Biochemist: The target is a DUF3168 domain-containing protein, possibly just one domain of it: MLMLEDVRDLVSGLGFTDDSSVYMGKLDAKQDQSIGVYNLKRSAPYTVAIGGKDKESYGTKQISILIHWNRSMRDTEAVAAELFDKLAAMREVRINEKQIKFIHPLVDQPVDVGTDDNGIYEMVIEIELIYERKGD

The starting design is an 84-residue minibinder: SDEPFRRLAERPIERVRPLSDRLVRFLERVLDRFLADGGKQFETDEGIDAFVAERDEEGEEYTELEKHLARKLARKLRKLAREQ

Co-folded model of the target and the binder:
Amino acid sequence: MLMLEDVRDLVSGLGFTDDSSVYMGKLDAKQDQSIGVYNLKRSAPYTVAIGGKDKESYGTKQISILIHWNRSMRDTEAVAAELFDKLAAMREVRINEKQIKFIHPLVDQPVDVGTDDNGIYEMVIEIELIYERKGD
Amino acid sequence: SDEPFRRLAERPIERVRPLSDRLVRFLERVLDRFLADGGKQFETDEGIDAFVAERDEEGEEYTELEKHLARKLARKLRKLAREQ
């Protein structure tokens, strides 16, 4: 099963910021240039309509990503756009012995969600990861 | 085989939305609560924390990201009200 920690590790491996600045969980508002990954609660995955055999070959995981960057909208948008493009282009990526077949964006672009109290710009990406199931 | 994954990759992408409907409704509830009590609950961080700990319509906790965005909106409304 693809875990939230696997997605955190995948995002960290893209090298946008230090590994210690990529979270799964509560975002520390004091730390600039951080990226958080979180479980997303959205409509049911579309894969059920294809048939019963597909349930045994792959799984789906829906994730939201918070980019908490800096006081520059230009810098923040550039990072968010690059992260979005890299994720949306992923095919056949291995992470922590799990196989991600592809990533399906759930928004068409990163969403501007304004600044925090310290003027740090934030953007949100929502994605669905399709991954290969394997037995234990 | 790649056949099941090819079908997934070829399906039409859902029409784009800026954020999930669940999150949007939660943020709308921040505004509604603020207006309903004249901002009283959000005057303290404890009042804001109590608000974001409320469950959704199905009894599910909000995610840490959803809570973060709701807190942020509540604090902005509080700041705006104090500047009036």

How does it sit?

Structural biologist: Mainly on two helices. In helix 4, binder E64, L65, H68 and L69 lie across the target's strands, while K72 and K76 hydrogen-bond to the target backbone. In helix 1, binder P18 and L19 meet target V111, and binder F5, L8 and R11 reach a patch around target Y46, Y58 and K101. All structures here are computed, and each outcome comes from comparing predicted interfaces, with nothing measured.

Biochemist: The first round makes L8->V and L65->Y. What happens?

Structural biologist: Binder L8 starts against target Y58, and L65 against target Y38, S64 and L66. The variant ranks worse and is dropped. V8 moves to target F102 and I130, while Y65 trades target L66 for V124 and a hydrogen bond to E126. Binder R11 also loses its hydrogen bond to target Y46, so the losses may outweigh the gains.

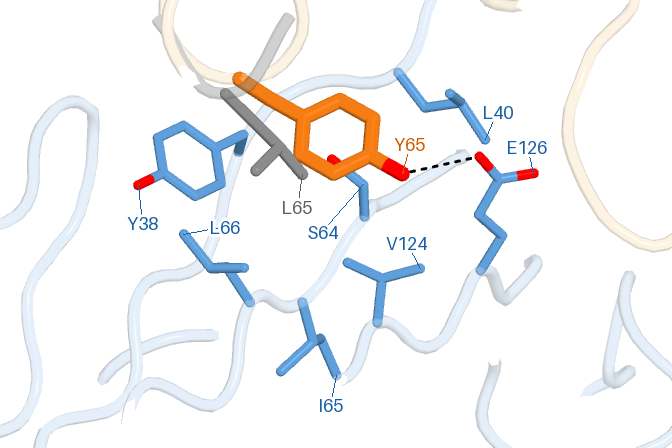
L65->Y near target Y38, L66 and E126, with the old side chain gray, the new one orange and target residues blue. These views use one predicted model apiece and draw its polar contacts as dashes; the discussion ignores those that don't recur across predictions.

Biochemist: What about K40->R with H68->Y?

Structural biologist: Binder K40, in a loop, has no lasting contact, while H68 touches target L66 and hydrogen-bonds to E122. This pair ranks better and becomes the current lead. Y68 keeps those contacts and adds target L27, and R40 stays unengaged. The larger ring plausibly covers more hydrophobic surface, though neither mutation is tested alone.

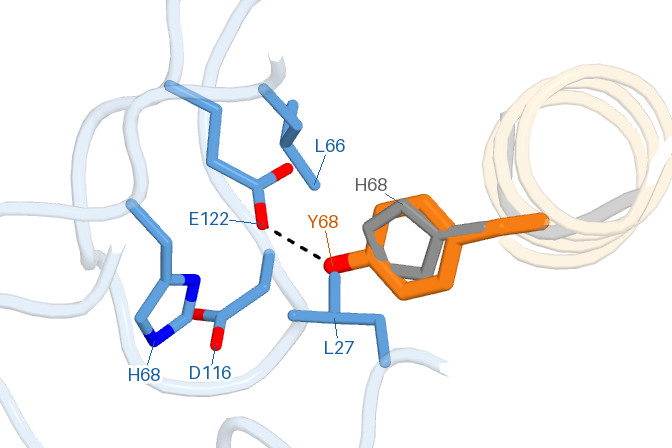
Binder H68->Y beside target L27, L66 and E122.

Biochemist: On that lead, what do T63->D and K72->R do?

Structural biologist: Binder loop residue T63 grazes target N39. K72 hydrogen-bonds to the backbone of target V113 and forms a salt bridge with E122. The modelled interaction gets weaker, so neither is kept. D63 meets target L40 and the K41 backbone, and R72 adds target T115 and D116, but binder S20 loses a backbone hydrogen bond to target E126. The contacts don't clearly explain the decline.

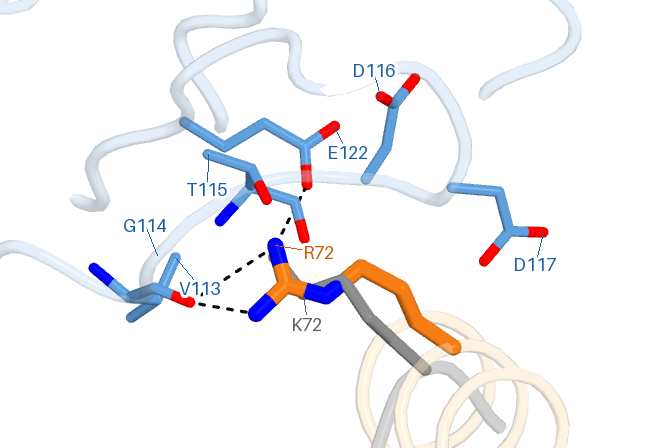
K72->R with target V113, T115, D116 and E122.

Biochemist: And Y68->F with L69->E?

Structural biologist: Binder Y68 has its hydrogen bond to target E122, and L69 rests on target V113. The result ranks far worse, with no reliable placement of the binder. Phenylalanine lacks the bonding hydroxyl, and glutamate brings negative charge to a nonpolar spot near acidic residues. Either could be responsible.

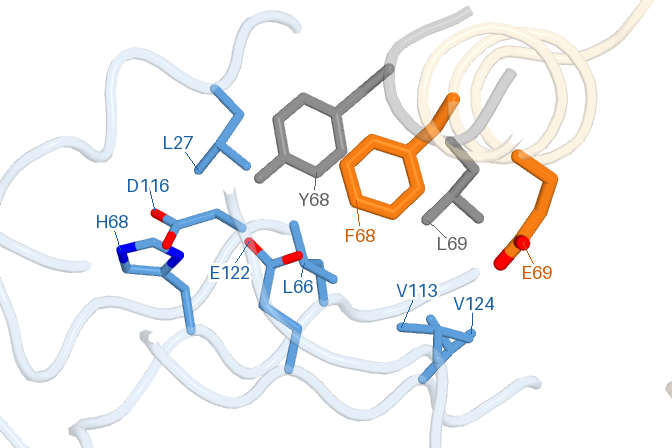
Y68->F and L69->E laid onto the earlier design's pose, near target L66, V113 and E122.

Biochemist: How do I13->W and L19->V fare in helix 1?

Structural biologist: Binder I13 only brushes target H104, whereas L19 sits on target V111 and V124. This variant is expected to be a weaker binder. W13 finds just a glancing contact with target Y46, and V19 no longer reaches target V124. Valine may be too short to span that hydrophobic patch.

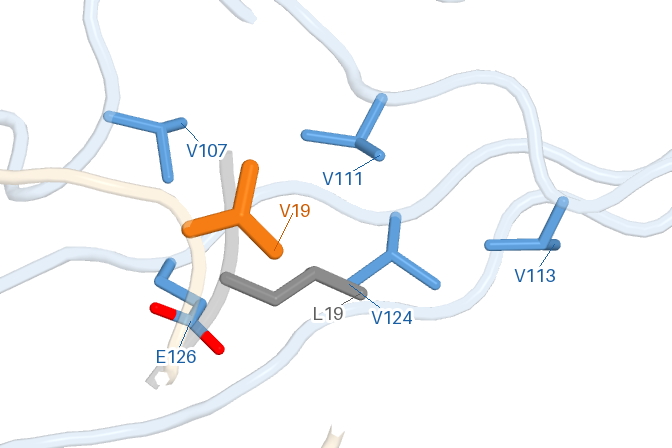
L19->V near target V111 and V124.

Biochemist: What comes of D45->E with K72->R?

Structural biologist: Binder D45, in helix 3, has no regular target partner, and K72 holds target V113 and E122. The modelled interaction gets much weaker. E45 remains unengaged, while R72 keeps the lysine's contacts and adds a hydrogen bond to the target T115 backbone. Nothing in those contacts accounts for the drop.

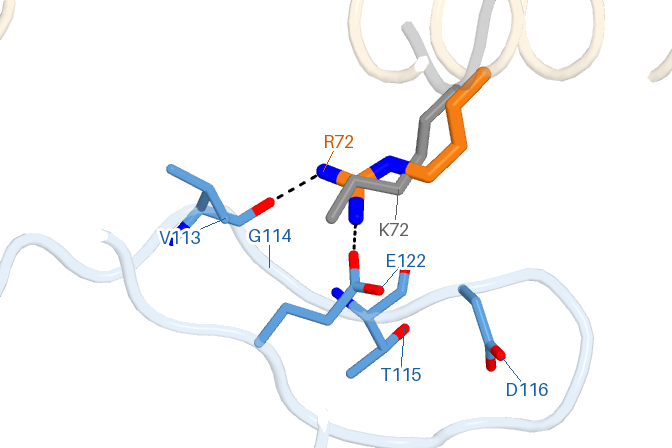
K72->R alongside target V113, T115 and E122.

Biochemist: And when K72->R comes with S1->G?

Structural biologist: Binder S1, at the chain's start, has no stable contact, and K72 is as before. The design ranks worse. G1 skims target E56, and R72 lies along target V113, T115 and D116 with its salt bridge intact. Again the cause is unclear, and extra contacts don't guarantee improvement.

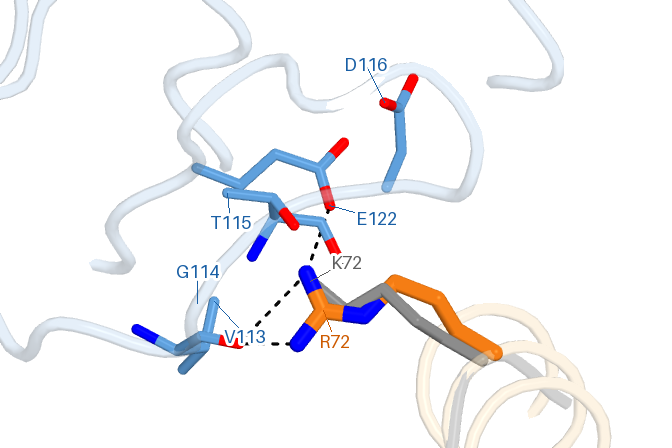
K72->R by target V113 through D116 and E122.

Biochemist: What about R17->L and R22->E?

Structural biologist: Binder R17, in helix 1, lightly touches target R42 and L106 through D108. R22, in helix 2, sits against the similarly charged target K41. The pair ranks worse. The binder shifts, leaving L17 just reaching target V111 and D112, and E22 just reaching target R42. Binder P18 gains a contact, but F5, L8 and R11 each lose one, which may outweigh any relief of charge repulsion.

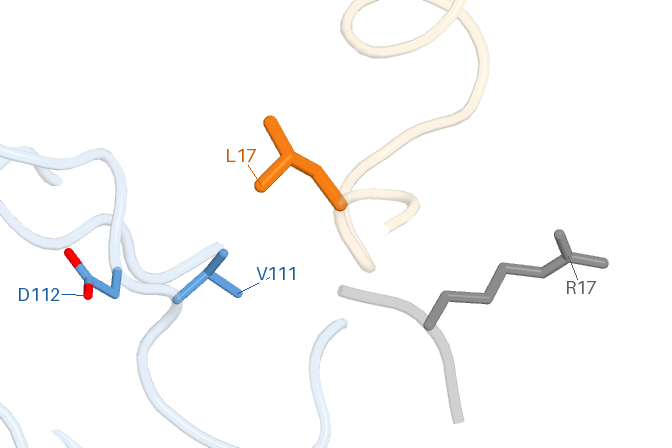
R17->L near target V111 and D112, with the old binder laid onto the new pose.

Biochemist: How does the lead respond to F5->A and Y68->L?

Structural biologist: Binder F5 nestles against target I50, K101 and F102, and Y68 against target L27, L66 and E122. The variant is expected to be a much weaker binder, and its position becomes uncertain. Removing both rings probably costs packing, and leucine cannot supply the tyrosine's hydrogen bond, but the two effects can't be separated.

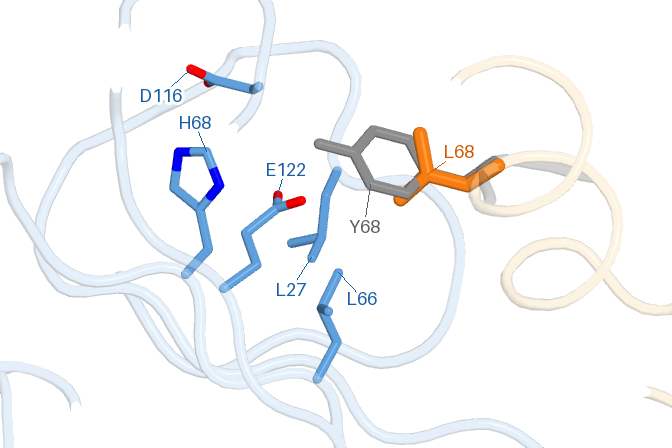
Y68->L with target L27, L66 and E122.

Biochemist: What happens with R11->E and L65->F?

Structural biologist: Binder R11 leans on target Y46, and L65 on target Y38, L66 and V124. The modelled interaction gets weaker. E11 loses its hold on the target, while F65 keeps the leucine's partners and adds target S64. The lost contact could matter, or an aromatic ring may fit less well at position 65, as the earlier tyrosine also suggests.

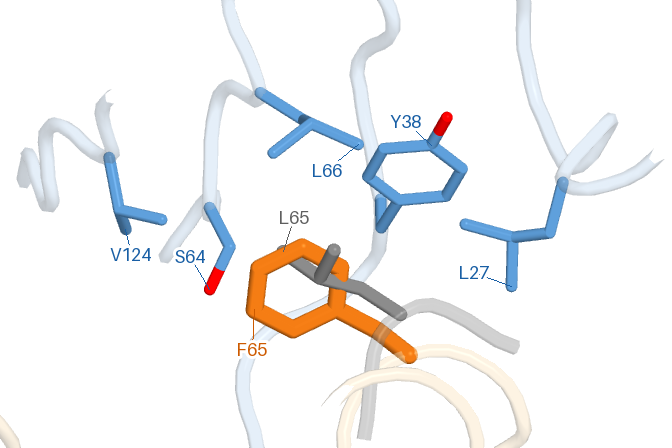
L65->F among target Y38, S64, L66 and V124.

Biochemist: And E64->T with K72->F?

Structural biologist: Binder E64 contacts target G25, K26 and Y38, and K72 still pairs with target E122 and the V113 backbone. This one ranks far worse, and no dependable pose emerges. Phenylalanine cannot replace the salt bridge, and threonine has less reach than glutamate, so both may contribute.

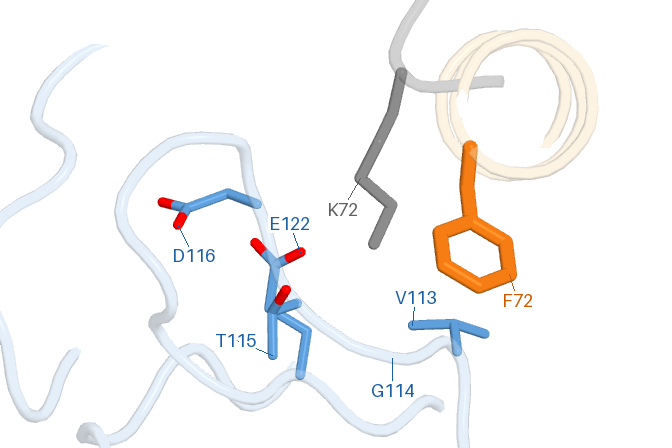
K72->F near target V113, D116 and E122.

Biochemist: What do P12->E and K72->R do together?

Structural biologist: Binder P12, in helix 1, has no consistent contact, and K72 has those same links to target V113 and E122. The design ranks far better and becomes the current lead, retaining R40 and Y68. The binder shifts: E12 grazes target T115, and R72 hydrogen-bonds to the backbone of target V113 and T115, touches D116 and pairs with E122. Binder R15 gains target V113 and a salt bridge to D112, while binder F5, L8 and R11 lose contacts. Since R72 also appears in three losing variants, I infer that replacing proline may let helix 1 settle differently, though P12->E is never tested alone.

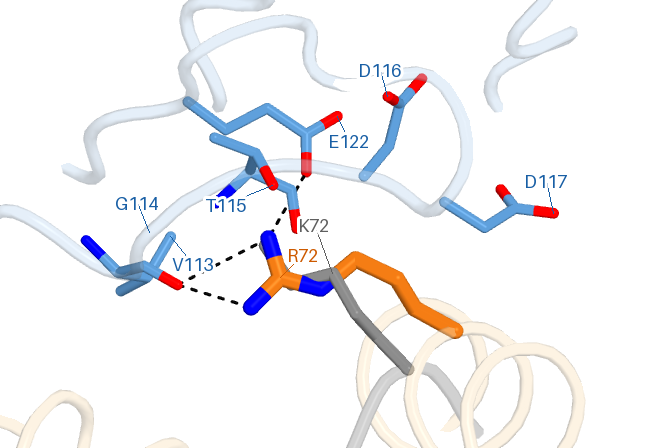
K72->R beside target V113 through D117 and E122.

Biochemist: From there, what if Y68->H and R72->K restore the original residues?

Structural biologist: Binder Y68 covers target L27 and L66, R72 follows target V113, T115 and D116, and both engage target E122. The ranking is about the same, so the lead stands. Binder H68 keeps the tyrosine's partners, and K72 keeps the salt bridge but not the hydrogen bond to target T115. Either pair seems adequate here, which also points toward position 12 for the previous gain.

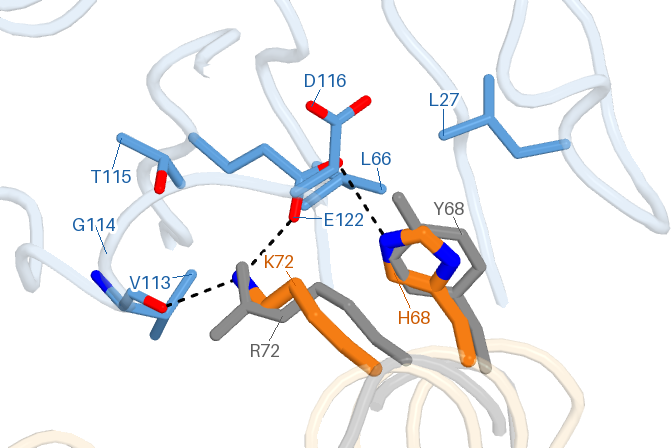
R72->K and Y68->H with target L27, L66, V113 and E122.

Biochemist: And Y68->K with R72->M?

Structural biologist: They replace that same ring on target L27 and L66 and that same arginine along the target backbone. A weaker binder is expected. K68 forms a salt bridge with target E122 but loses L27, and M72 makes only faint contacts. Binder R75 also loses its salt bridge to target D117, though that happens in the previous round too. The missing ring or the lost polar bonds at position 72 are likelier causes.

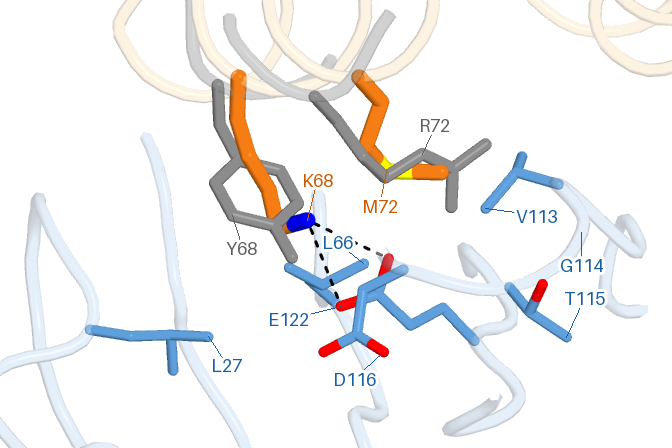
R72->M and Y68->K near target L66, V113, T115 and E122.

Biochemist: What about F5->Y and D49->E?

Structural biologist: In the current lead, neither binder F5 nor D49, in helix 3, stays in touch with the target. The modelled interaction is essentially unchanged, and neither mutation is kept. The replacements are also unengaged, which probably explains the indifference.

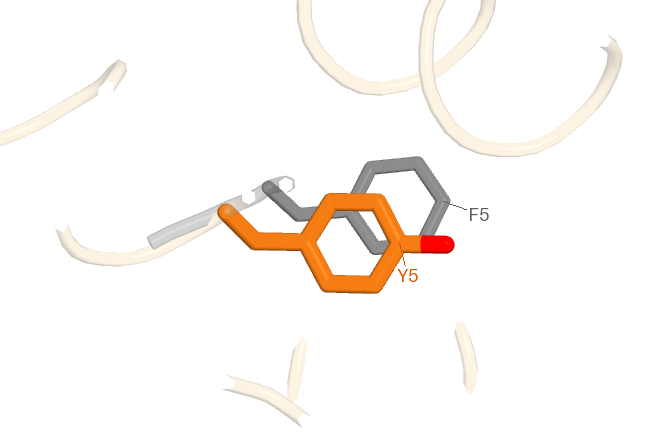
F5->Y, with no target residue close enough to draw.

Biochemist: How do L19->Y and E60->R turn out?

Structural biologist: Binder L19 lies on target V111, V124 and E126, while binder loop residue E60 has no persistent contact in this lead. The variant ranks far worse. Y19 adds target V107 and a hydrogen bond to E126, and R60 finds no partner. However, binder R15 loses packing against target D112, and P18 against target V111. The bulkier ring may displace helix 1, though the charge reversal could also matter.

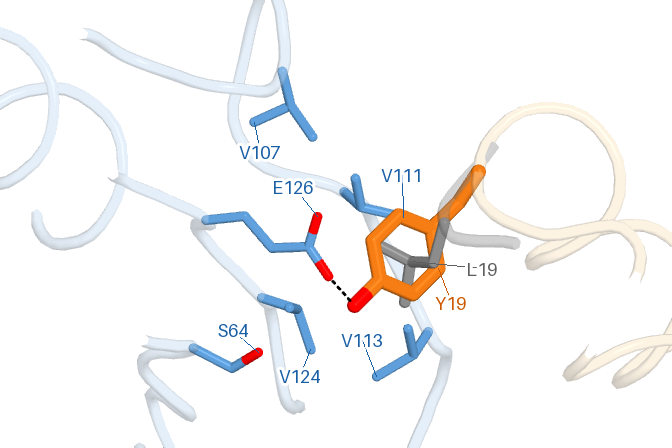
L19->Y among target V107, V111, V124 and E126.

Biochemist: And D2->E with R15->Y?

Structural biologist: Both are in helix 1. Binder D2 has no firm contact, while R15 lies along target D112, V113 and G114 and forms a salt bridge with D112. The ranking hardly moves, and the lead stays. E2 remains unengaged, and Y15 covers the same stretch without the salt bridge, suggesting that coverage may matter more than charge there.

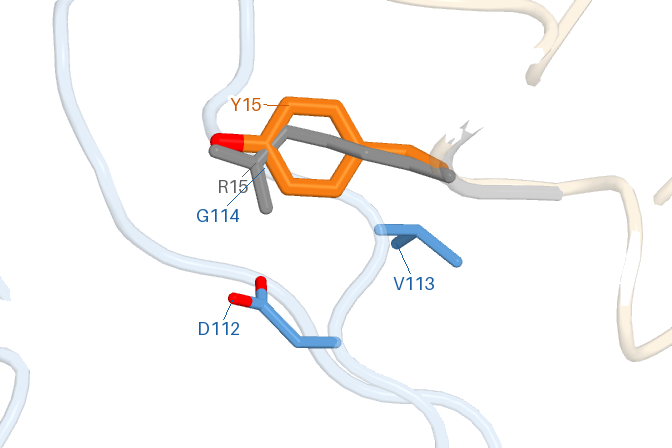
R15->Y against target D112, V113 and G114.

Biochemist: Which design is best overall?

Structural biologist: The one carrying P12->E, K40->R, H68->Y and K72->R. It ranks far better than the start, and its interface is confidently predicted.

Its sequence is: SDEPFRRLAEREIERVRPLSDRLVRFLERVLDRFLADGGRQFETDEGIDAFVAERDEEGEEYTELEKYLARRLARKLRKLAREQ

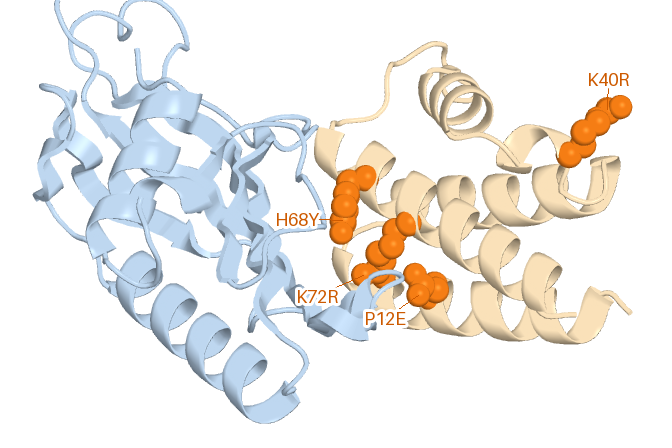
The whole final complex, with the target pale blue, the binder pale orange and side chains that differ from the start as orange spheres.

Biochemist: So what does this target want from a binder?

Structural biologist: The predictions favor hydrophobic coverage of its strands, bordered by polar contacts. Binder V16, P18 and L19 cover target V111, V113 and V124, and binder L65 covers target Y38, L66 and V124, with binder E64 alongside. Leucine is the best-supported choice at 19 and 65. Position 68 suits a ring that can also hydrogen-bond to target E122, either tyrosine or histidine.

Position 72 suits arginine or lysine, long and positive enough to engage both target E122 and the V113 backbone. Binder R75, K76 and K79 extend that polar border along target T115 through D117. The favored pose has glutamate in place of proline at binder position 12, and a large side chain at 15, arginine or tyrosine, over target D112 through G114.

Because mutations come in pairs, individual blame remains tentative. Still, the predictions disfavor designs that shorten or enlarge binder L19, put an aromatic ring at 65, place an acid at 69, give up the hydrogen-bonding ring at 68, or make 72 nonpolar.